Student: Our target is a DUF3795 domain-containing protein from Bacteria, and the binder is a minibinder of 65 residues. Here are the two starting sequences.
Target: MNRTTRRKFVKGVAGATVCCACFSFNPLAVSETEKENNVQDEKGKEHLAAVCGTYCGACPAYLARHSDDEQIKKRMQKRLSSEPVKAMKGIPNPGWMDGILCDGCLSGGQIALHCQRCAIKLCAGEKQNVTRCSDCNELPCYRISNMINTGLLHRAEYLPNLKKIREMGVQEWVKYEEERWRCPRCSAPLSWYDAECVVCGEPRSKKLFPLSVNDPKSL
Starting binder: DDEKKDLRKLIIYLLEYVDKNGDDDDDGGSAIAKSDLKFILRALENGYDPDNIMQDISELLILIF

In silico complex, binder last:
């Protein structure tokens, strides 16, 4: 009886709460503890498997924010200072440049402006028992197919990635992708559209989708 | 409509920039950017939400430029 009570305390009362009221649950307010410590939990990396099956660890916006490598950070800074980006001055959405940096859509942190209204992320957020499209029985679906068909090459990996996530589990898939997106020479993180490692110049790994596109989307 | 007009100017500027500066032999990034910018311009003209248009442009700028 008493020993069982101890266990119930551990499992039942979780705090308060209730469960149900997830968001008002800021709970315990240990939020800062939670965010810092839980890098340890999945080793802090399960969020790198995005809702759509993107590996965030190869995203240039994520890497610019999270990489310790100065060449990776400077590359994004140069891109943001380039003439095409300067042409954005005076556009009615002046804050979009500050919204480019991203922690990943499942991180609980900052989400880049162009991902905040992502229909795929929002769809999963409205479904019970779906965190990622790998949890969804409707795959492949119209939302995923539409994104793949826009022609950005990294989106072609959505469906293969989601299949691997189902087969391996999130934690093992993130380990697999981290290794696949690592420079074979210097181990620096590679990014989706780099033709070579920005750290050491090694040519793009053959494990990654090719950058040669002979058939762009029709206009 | 001022927002749509500004986005149209931006997309046209980016198309011209890619034509002028982005033709490196068979660089897939430039070909993709040009094709996607034309698609985005058509979507804008067909009344797609300007916020979605800006989202697509932002992603191209991060990835290609």
């Amino acid at each position: 009886m008493n020993r069982t009570t101890r266990r119930k305390f551990v499992k039942g009362v979780a705090g308060a709460t209730v469960c149900c009221a997830c968001f008002s649950f800021n709970p315990l307010a240990v939020s800062e503890t939670e965010k810092e410590n839980n890098v340890q939990d999945e080793k802090g990396k399960e969020h790198l498997a995005a809702v759509c099956g993107t590996y965030c660890g190869a995203c240039p916006a994520y890497l610019a924010r999270h990489s310790d490598d100065e060449q990776i950070k400077k590359r994004m800074q140069k891109r943001l200072s380039s003439e095409p980006v300067k042409a954005m001055k005076g556009i009615p959405n002046p804050g979009w440049m500050d919204g480019i940096l991203c922690d990943g859509c499942l991180s609980g942190g900052q989400i880049a402006l162009h991902c905040q209204r992502c229909a795929i992320k929002l769809c999963a957020g409205e479904k019970q028992n779906v965190t990622r499209c790998s949890d969804c029985n409707e795959l492949p679906c119209y939302r995923i197919s539409n994104m793949i068909n826009t022609g950005l090459l990294h989106r072609a990996e959505y469906l293969p990635n989601l299949k691997k996530i189902r087969e391996m589990g999130v934690q093992e898939w993130v380990k697999y992708e981290e290794e696949r997106w690592r420079c074979p020479r210097c181990s620096a993180p590679l990014s989706w559209y780099d033709a070579e490692c920005v750290v050491c110049g090694e040519p793009r790994s053959k494990k990654l989708f090719p950058l040669s596109v002979n058939d762009p989307k029709s206009l | 409509d001022d927002e749509k007009k500004d986005l149209r100017k931006l997309i046209i500027y980016l198309l011209e920039y890619v034509d002028k500066n982005g033709d490196d032999d068979d660089d897939g990034g430039s070909a993709i950017a040009k094709s996607d910018l034309k698609f985005i311009l058509r979507a804008l003209e067909n009344g797609y939400d300007p916020d979605n248009i800006m989202q697509d442009i932002s992603e191209l700028l991060i990835l290609i430029f």
How does the starting design sit on the target?

Tutor: The model can't place it dependably, so we have no trustworthy contacts to read yet. The binder has three helices: Asp6, Leu14 and Tyr17 lie on the first, Ile32 and Phe39 on the second, and Asn52 through Ile64 on the third. Everything we say here about binding comes from computed structures, not from measurements.

Student: The first step makes two changes near the end of helix 3, L61V/L63T. What happens?

Tutor: The pair is predicted to boost binding, and both changes are carried forward. Val61 now sits against the target's Pro84, Val85 and Met88, while Thr63 rests on Pro60, Trp192 and Tyr193 and its backbone hydrogen-bonds to Arg79. Val61 is a small hydrophobic side chain among mostly hydrophobic neighbours, which probably suits it. With no reliable earlier pose to compare, we can't divide the credit.

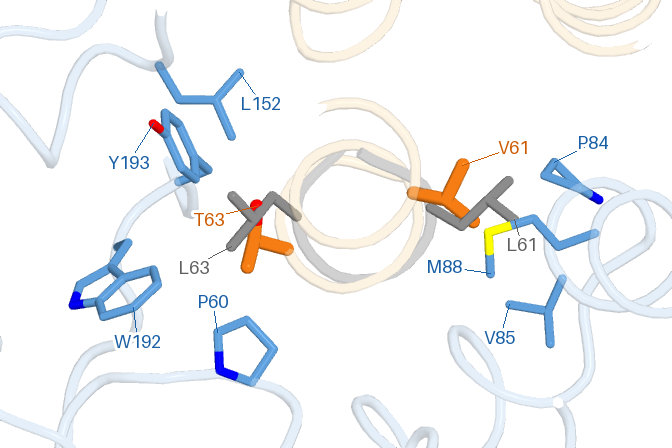
L61V/L63T, with the old side chains in gray, the new ones in orange and target residues including Pro84, Met88, Trp192 and Tyr193 in blue. The close-ups each come from a single predicted structure, whose polar contacts are dashed; the text counts only contacts that most of the models share.

Student: Next come N52Q/S58A, both on helix 3. Asn52 has no steady contact, and Ser58 touches the target's His114.

Tutor: Predicted affinity stays about level, so neither change is kept. Gln52 only grazes the target's Asn146, Met147 and Arg155. Ala58 keeps His114 and adds Trp96, but the binder's Tyr17, Ile32 and Asp36 each lose a contact elsewhere. Those small gains and losses may simply offset each other.

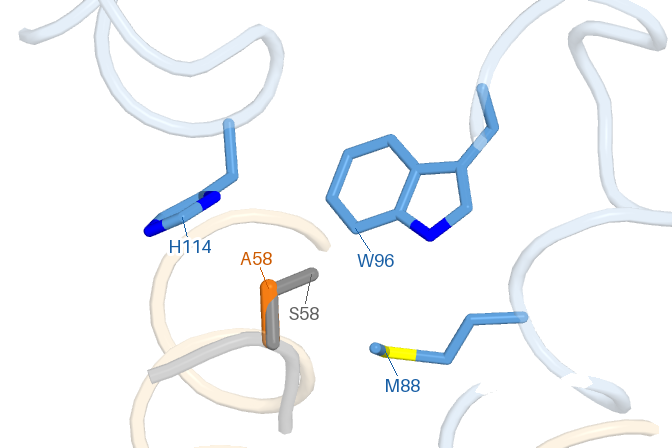
S58A, drawn with target residues Met88, Trp96 and His114.

Student: Then Y17K/R42K. Tyr17, on helix 1, lies against the target's Glu83 and Pro84; Arg42, on helix 2, just reaches Leu219.

Tutor: This is a predicted loss, and the running best stands. The model no longer settles on a placement, so the contacts of both residues drop out of view. Lysine has no aromatic ring to lay against Pro84, which may be part of the reason, even though its positive charge might have been expected to suit Glu83. R42K keeps the charge at a marginal contact, but the step doesn't test the two separately.

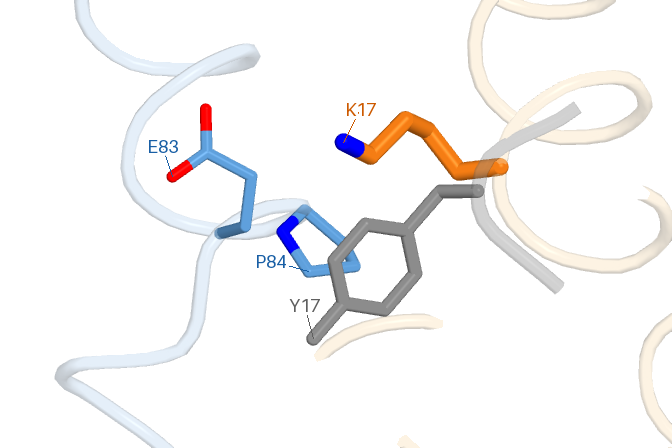
Y17K, with the target's Glu83 and Pro84.

Student: What about L14A/Q55E? Leu14 on helix 1 packs against the target's Pro84, and Gln55 on helix 3 meets His114 and Cys118.

Tutor: Together they are predicted to be severely damaging, and both are dropped. The dependable pose disappears. Alanine is much smaller than leucine, so it probably covers less of Pro84. Q55E also brings in a negative charge, and we can't say which change costs more.

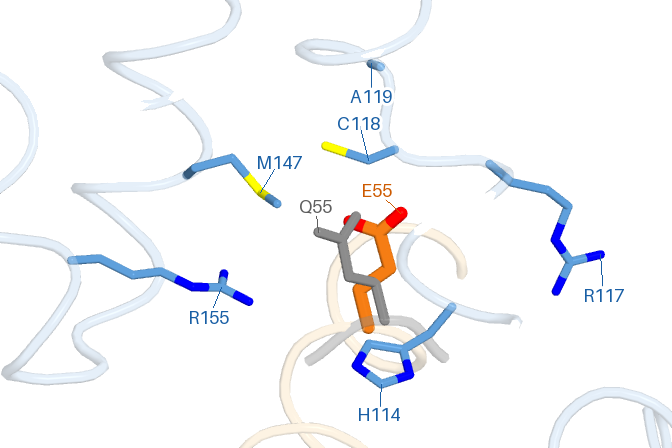
Q55E, with target residues including His114, Cys118 and Met147.

Student: The next step is I57V/E59H on helix 3. Ile57 lightly brushes the target's Met88. Glu59 looks busier: it packs on His114, Leu152 and His154, hydrogen-bonds to His154 and forms a salt bridge with Arg155.

Tutor: Predicted affinity falls, so the running best is unchanged. Again the binder has no settled placement. Histidine lacks glutamate's full negative charge, so the salt bridge to Arg155 is a likely casualty. I57V is a milder swap, though its share remains untested.

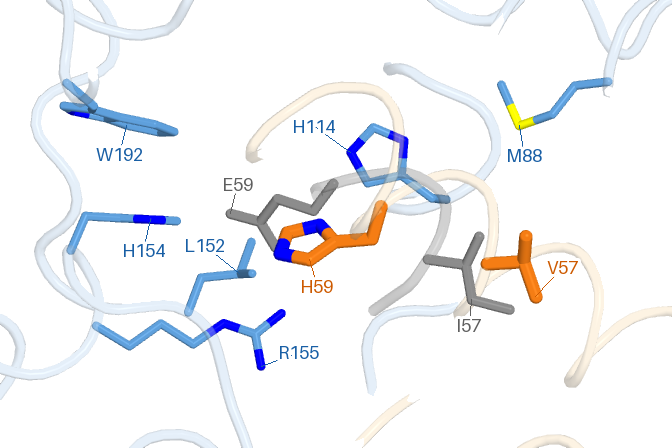
E59H/I57V, with target residues including Met88, His114, His154 and Arg155.

Student: Now L14I/L60Y. That's Leu14 against Pro84 again, plus Leu60 on helix 3, which packs on the target's Leu152.

Tutor: The pair is predicted to diminish binding, and neither change is kept. Isoleucine is as large and as hydrophobic as leucine, so bulk alone doesn't explain the result at 14. At 60, tyrosine is larger and more polar than leucine and may fit poorly beside Leu152. The pose is lost, so this stays a guess.

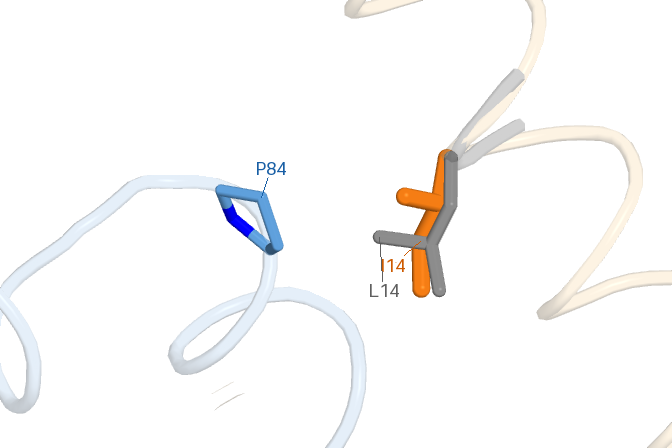
L14I, with the target's Pro84.

Student: The seventh step is R42Q/E59D. Aspartate at 59 at least keeps the negative charge.

Tutor: Even so, it is a predicted loss, and both changes are set aside. Aspartate is one carbon shorter than glutamate, so it may not reach His154 and Arg155 as well. R42Q removes a positive charge, but Arg42 had only a faint contact with Leu219. The model finds no reliable pose, so the contacts can't confirm either idea.

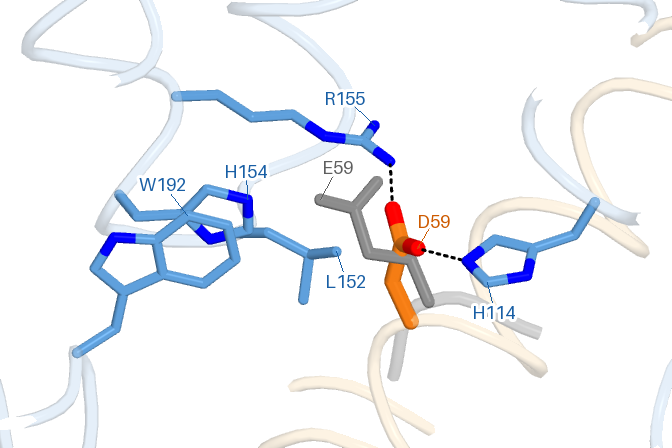
E59D, with target residues including His114, Leu152, His154 and Arg155.

Student: Next is D6F/F65L. Asp6 on helix 1 only skims the target's Ile91 and Pro92. Phe65, at the very end of the chain, packs on Pro84, and its backbone hydrogen-bonds to Arg79.

Tutor: This step is predicted to be advantageous, and both changes join the running best. Phe6 now packs properly on Ile91 and Pro92, a hydrophobic spot where a large aromatic ring plausibly does better than a charged aspartate. Leu65 keeps Pro84 but gives up the backbone bond to Arg79. Phe6 gains the visible contact, though the two changes were never separated.

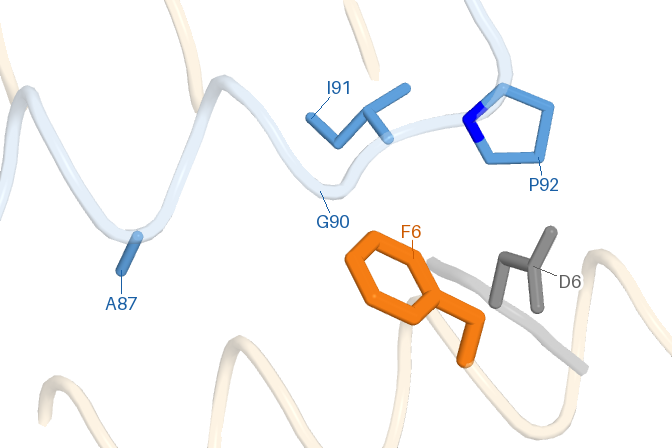
D6F, with the target's Ala87, Gly90, Ile91 and Pro92.

Student: Then M54L/E59H on helix 3. Met54 packs on the target's Trp96, and histidine returns at 59.

Tutor: A large predicted loss; the running best holds. The placement becomes unreliable once more. E59H has now failed in two different pairings, which fits a need for the acid near Arg155. Leucine at 54 is still hydrophobic, so its contribution is unclear.

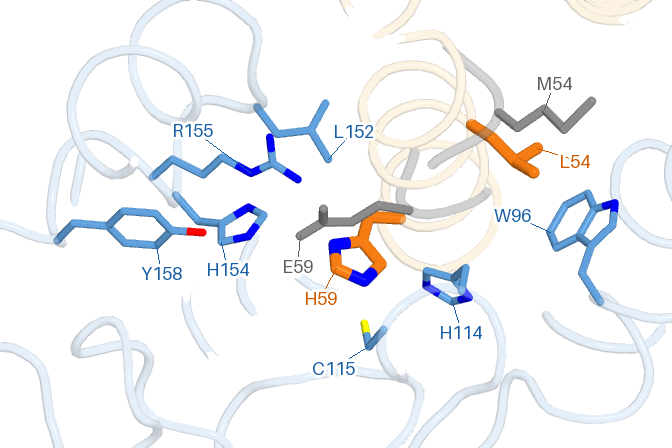
E59H/M54L, with target residues including Trp96, His114, His154 and Arg155.

Student: What of D27H/E59L? Asp27 sits in the loop before helix 2 and only grazes the target's Ala195 and Leu211.

Tutor: Predicted affinity falls, and neither change is carried forward. This time the pose survives, so we can compare. His27 packs on Ala195, and Leu59 packs on Leu152 and Trp192. But leucine can't replace the salt bridge to Arg155 or the hydrogen bond to His154, and that polar loss probably outweighs the added hydrophobic contact.

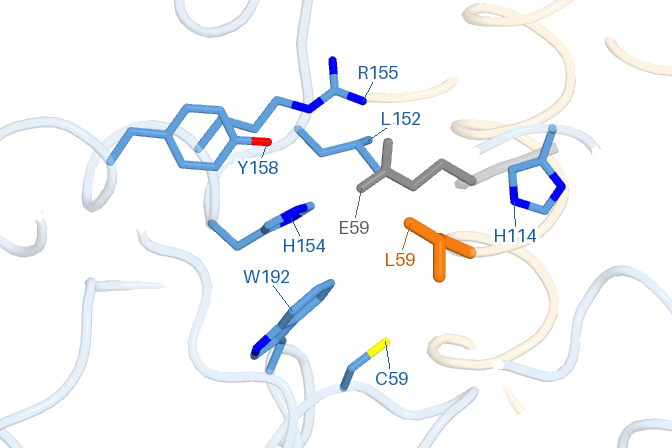
E59L, with target residues including His114, Leu152, Arg155 and Trp192.

Student: The next step has three changes, F6L/D27E/L60P.

Tutor: They are predicted to be severely damaging, and all three are rejected. Phe6's packing on Ile91 and Pro92 and Leu60's on Leu152 can no longer be seen, because the pose is gone. Proline inside a helix is a likely culprit, since it disrupts helical hydrogen bonding. F6L and D27E are gentler swaps, but nothing here clears them.

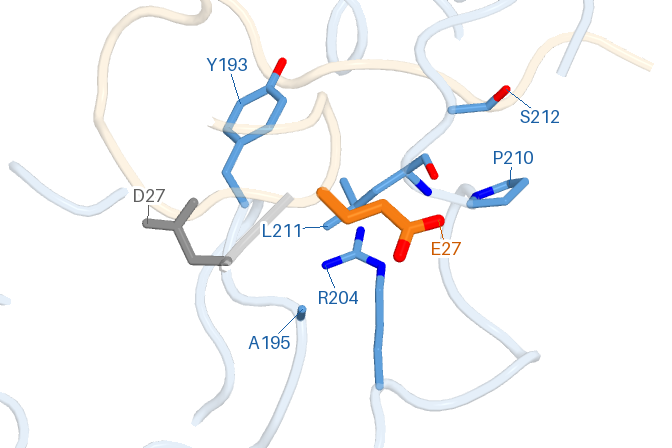
D27E, laid onto the earlier design's pose, with target residues including Tyr193, Ala195 and Leu211.

Student: Now F6G/L10P, both on helix 1. Leu10 also packs on the target's Ile91.

Tutor: Binding is predicted to diminish sharply, so both changes are discarded. Gly6 merely touches Ile91, whereas Pro10 still packs there. Glycine has no side chain to cover the hydrophobic patch, which probably accounts for some of the loss. New contacts from Tyr13 to Glu83 and from Ile57 to Met88 don't make up for it.

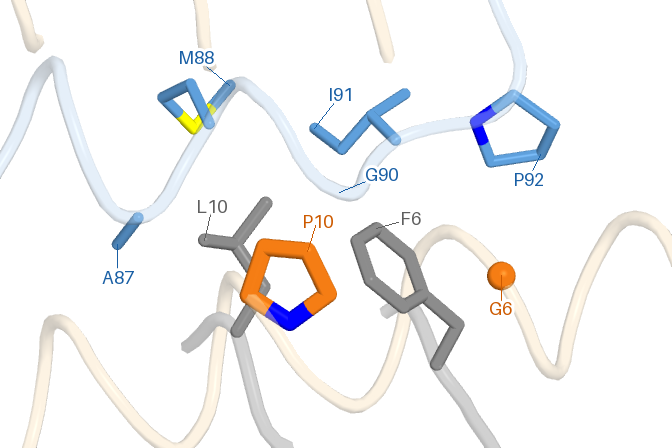
F6G/L10P, with target residues including Gly90, Ile91 and Pro92.

Student: Y17F/I57T comes next. Phenylalanine keeps the ring at 17.

Tutor: Yet the predicted loss is large, and the running best stays put. Phe17 still packs on Glu83 and Pro84, and Thr57 still brushes Met88. The binder as a whole shifts, though, with Gln55 leaving His114 and Asp56 gaining Thr150. These contacts don't explain so big a drop.

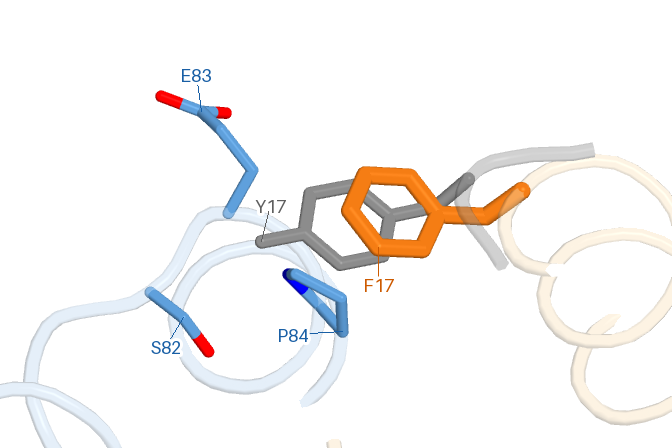
Y17F, with the target's Ser82, Glu83 and Pro84.

Student: And I32T/I64Y? Ile32 on helix 2 packs on the target's Leu153 and Leu211, and Ile64 on helix 3 packs on Tyr193.

Tutor: Predicted affinity drops steeply, and both changes are left out. Neither new side chain has a dependable position. Threonine is more polar than isoleucine, so it is probably a poorer partner for two leucines. Whether I64Y hurts by itself is unknown.

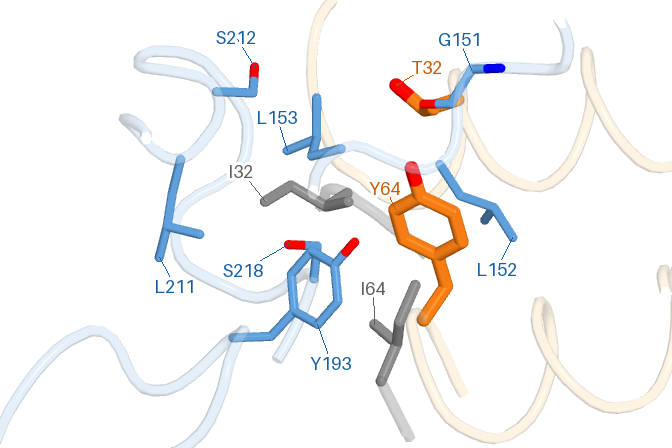
I32T/I64Y, with target residues including Leu153, Tyr193 and Leu211.

Student: Then A31L/E59N. Ala31, at the start of helix 2, just meets the target's Val213.

Tutor: This is predicted to be strongly damaging, and neither change is kept. Asparagine is close to aspartate in size but neutral, so it can't form a salt bridge with Arg155. A31L adds bulk beside Val213, and without a settled pose its effect can't be judged.

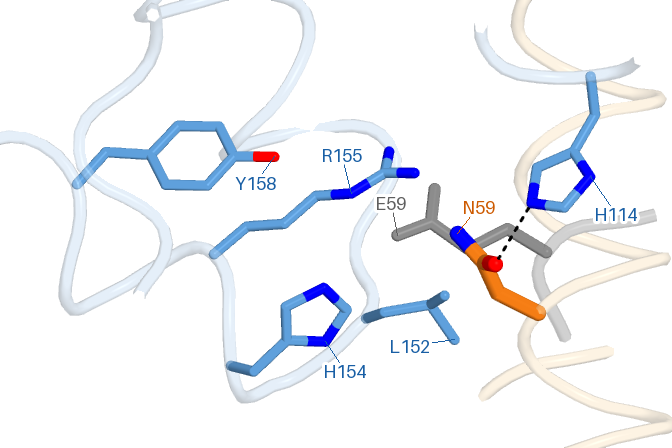
E59N, with target residues including His114, Leu152, His154 and Arg155.

Student: Another triple follows: L14Y/S58N/E59S.

Tutor: Another steep predicted loss, and nothing is carried forward. The contacts of Leu14 with Pro84, Ser58 with His114 and Glu59 with its whole cluster all become unreadable. Serine is small and uncharged, so losing the Arg155 pairing is again a reasonable suspect, but three changes at once hide the individual costs.

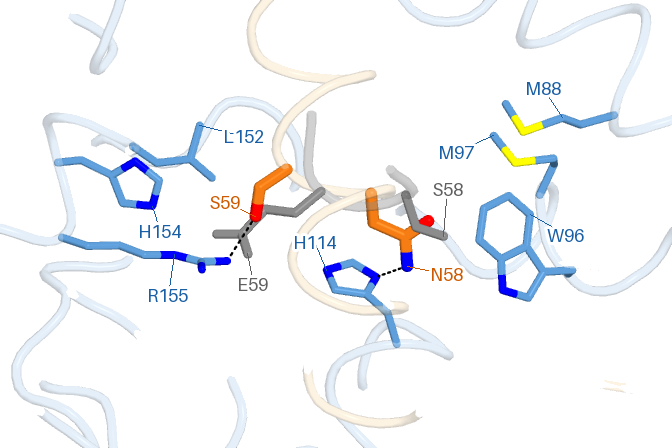
S58N/E59S, with target residues including Trp96, His114, His154 and Arg155.

Student: N52Q returns in the next step, now as N52Q/M54I.

Tutor: Here the pair is predicted to boost binding, and both changes enter the running best. Gln52 lightly touches the target's Met147 and Arg155, where Asn52 had nothing steady. Ile54 trades Trp96 for Ile91, a match between hydrophobic side chains that may help. N52Q made little difference beside S58A, but that doesn't prove M54I does all the work.

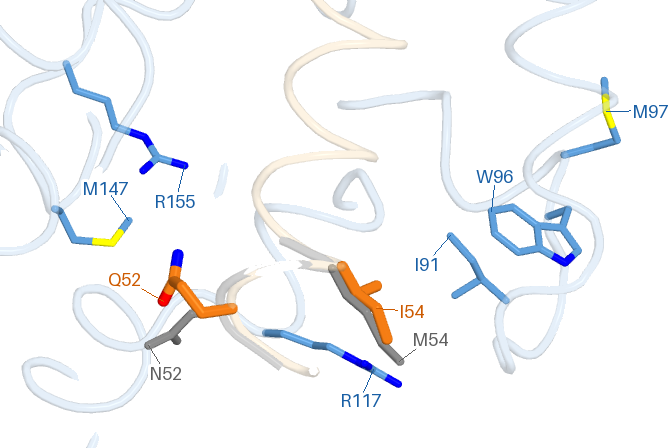
N52Q/M54I, with target residues including Ile91, Trp96, Met147 and Arg155.

Student: The last step is D2E/F39K/D56N. Asp2 has no steady contact, Phe39 packs on the target's Thr150, Lys217 and Leu219, and Asp56 has a salt bridge with Arg155.

Tutor: A predicted gain, and all three changes are adopted. Asn56 swaps the salt bridge for hydrogen bonds to Thr150, including its backbone, and to Arg155; those extra polar links plausibly help. Lys39 packs on Thr150 and Gly151 instead. Glu2 still touches nothing steadily, and the credit can't be split.

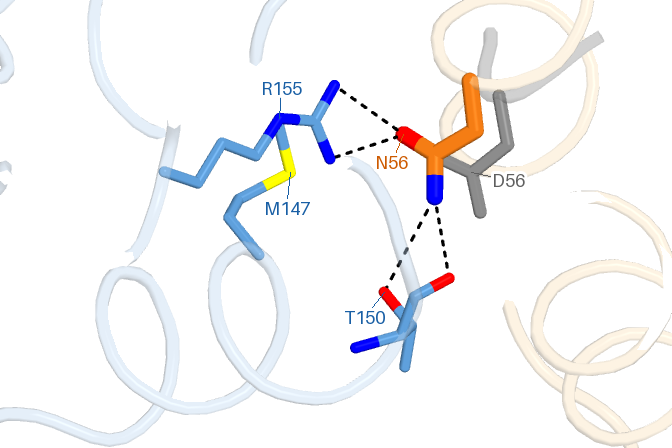
D56N, with the target's Met147, Thr150 and Arg155.

Student: So where does the running best end up?

Tutor: This last version is the overall best, a large predicted gain over the start, and the model now places it with confidence.
Final binder: DEEKKFLRKLIIYLLEYVDKNGDDDDDGGSAIAKSDLKKILRALENGYDPDQIIQNISELVITIL

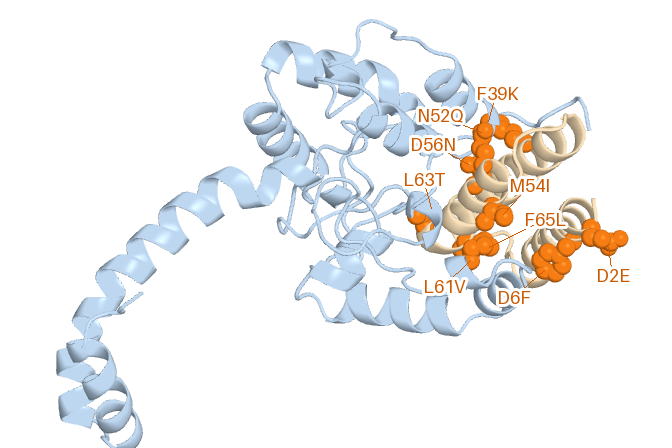
The whole final complex, target in pale blue and binder in pale orange, with side chains that differ from the start as orange spheres.

Student: What does this target seem to want from a binder?

Tutor: The predictions favor hydrophobic side chains along helix 1: Phe6 and Leu10 against Ile91, and Leu14 against Pro84. Every replacement tried at 14 loses, though always in company. Tyr17 is best left alone, since both lysine and phenylalanine sit in losing steps.

On helix 3, Glu59 is the clearest position to protect. It meets His114, Leu152, His154 and Arg155, and all five substitutes fall short, though never tested alone. Near it, Asn56 and Gln52 offer polar groups to Thr150 and the Asn146 backbone. Ile54, Leu60, Val61 and Ile64 supply hydrophobic contact, and Thr63 fits beside Trp192 and Tyr193. On helix 2, Ile32 fills a hydrophobic patch around Leu153 and Leu211, while Lys38 pairs with Asp215.

What to avoid, then, is removing the acid at 59, shrinking Phe6, or putting proline within the helices. Most of these lessons rest on combined changes, so single changes would be the fairest next test.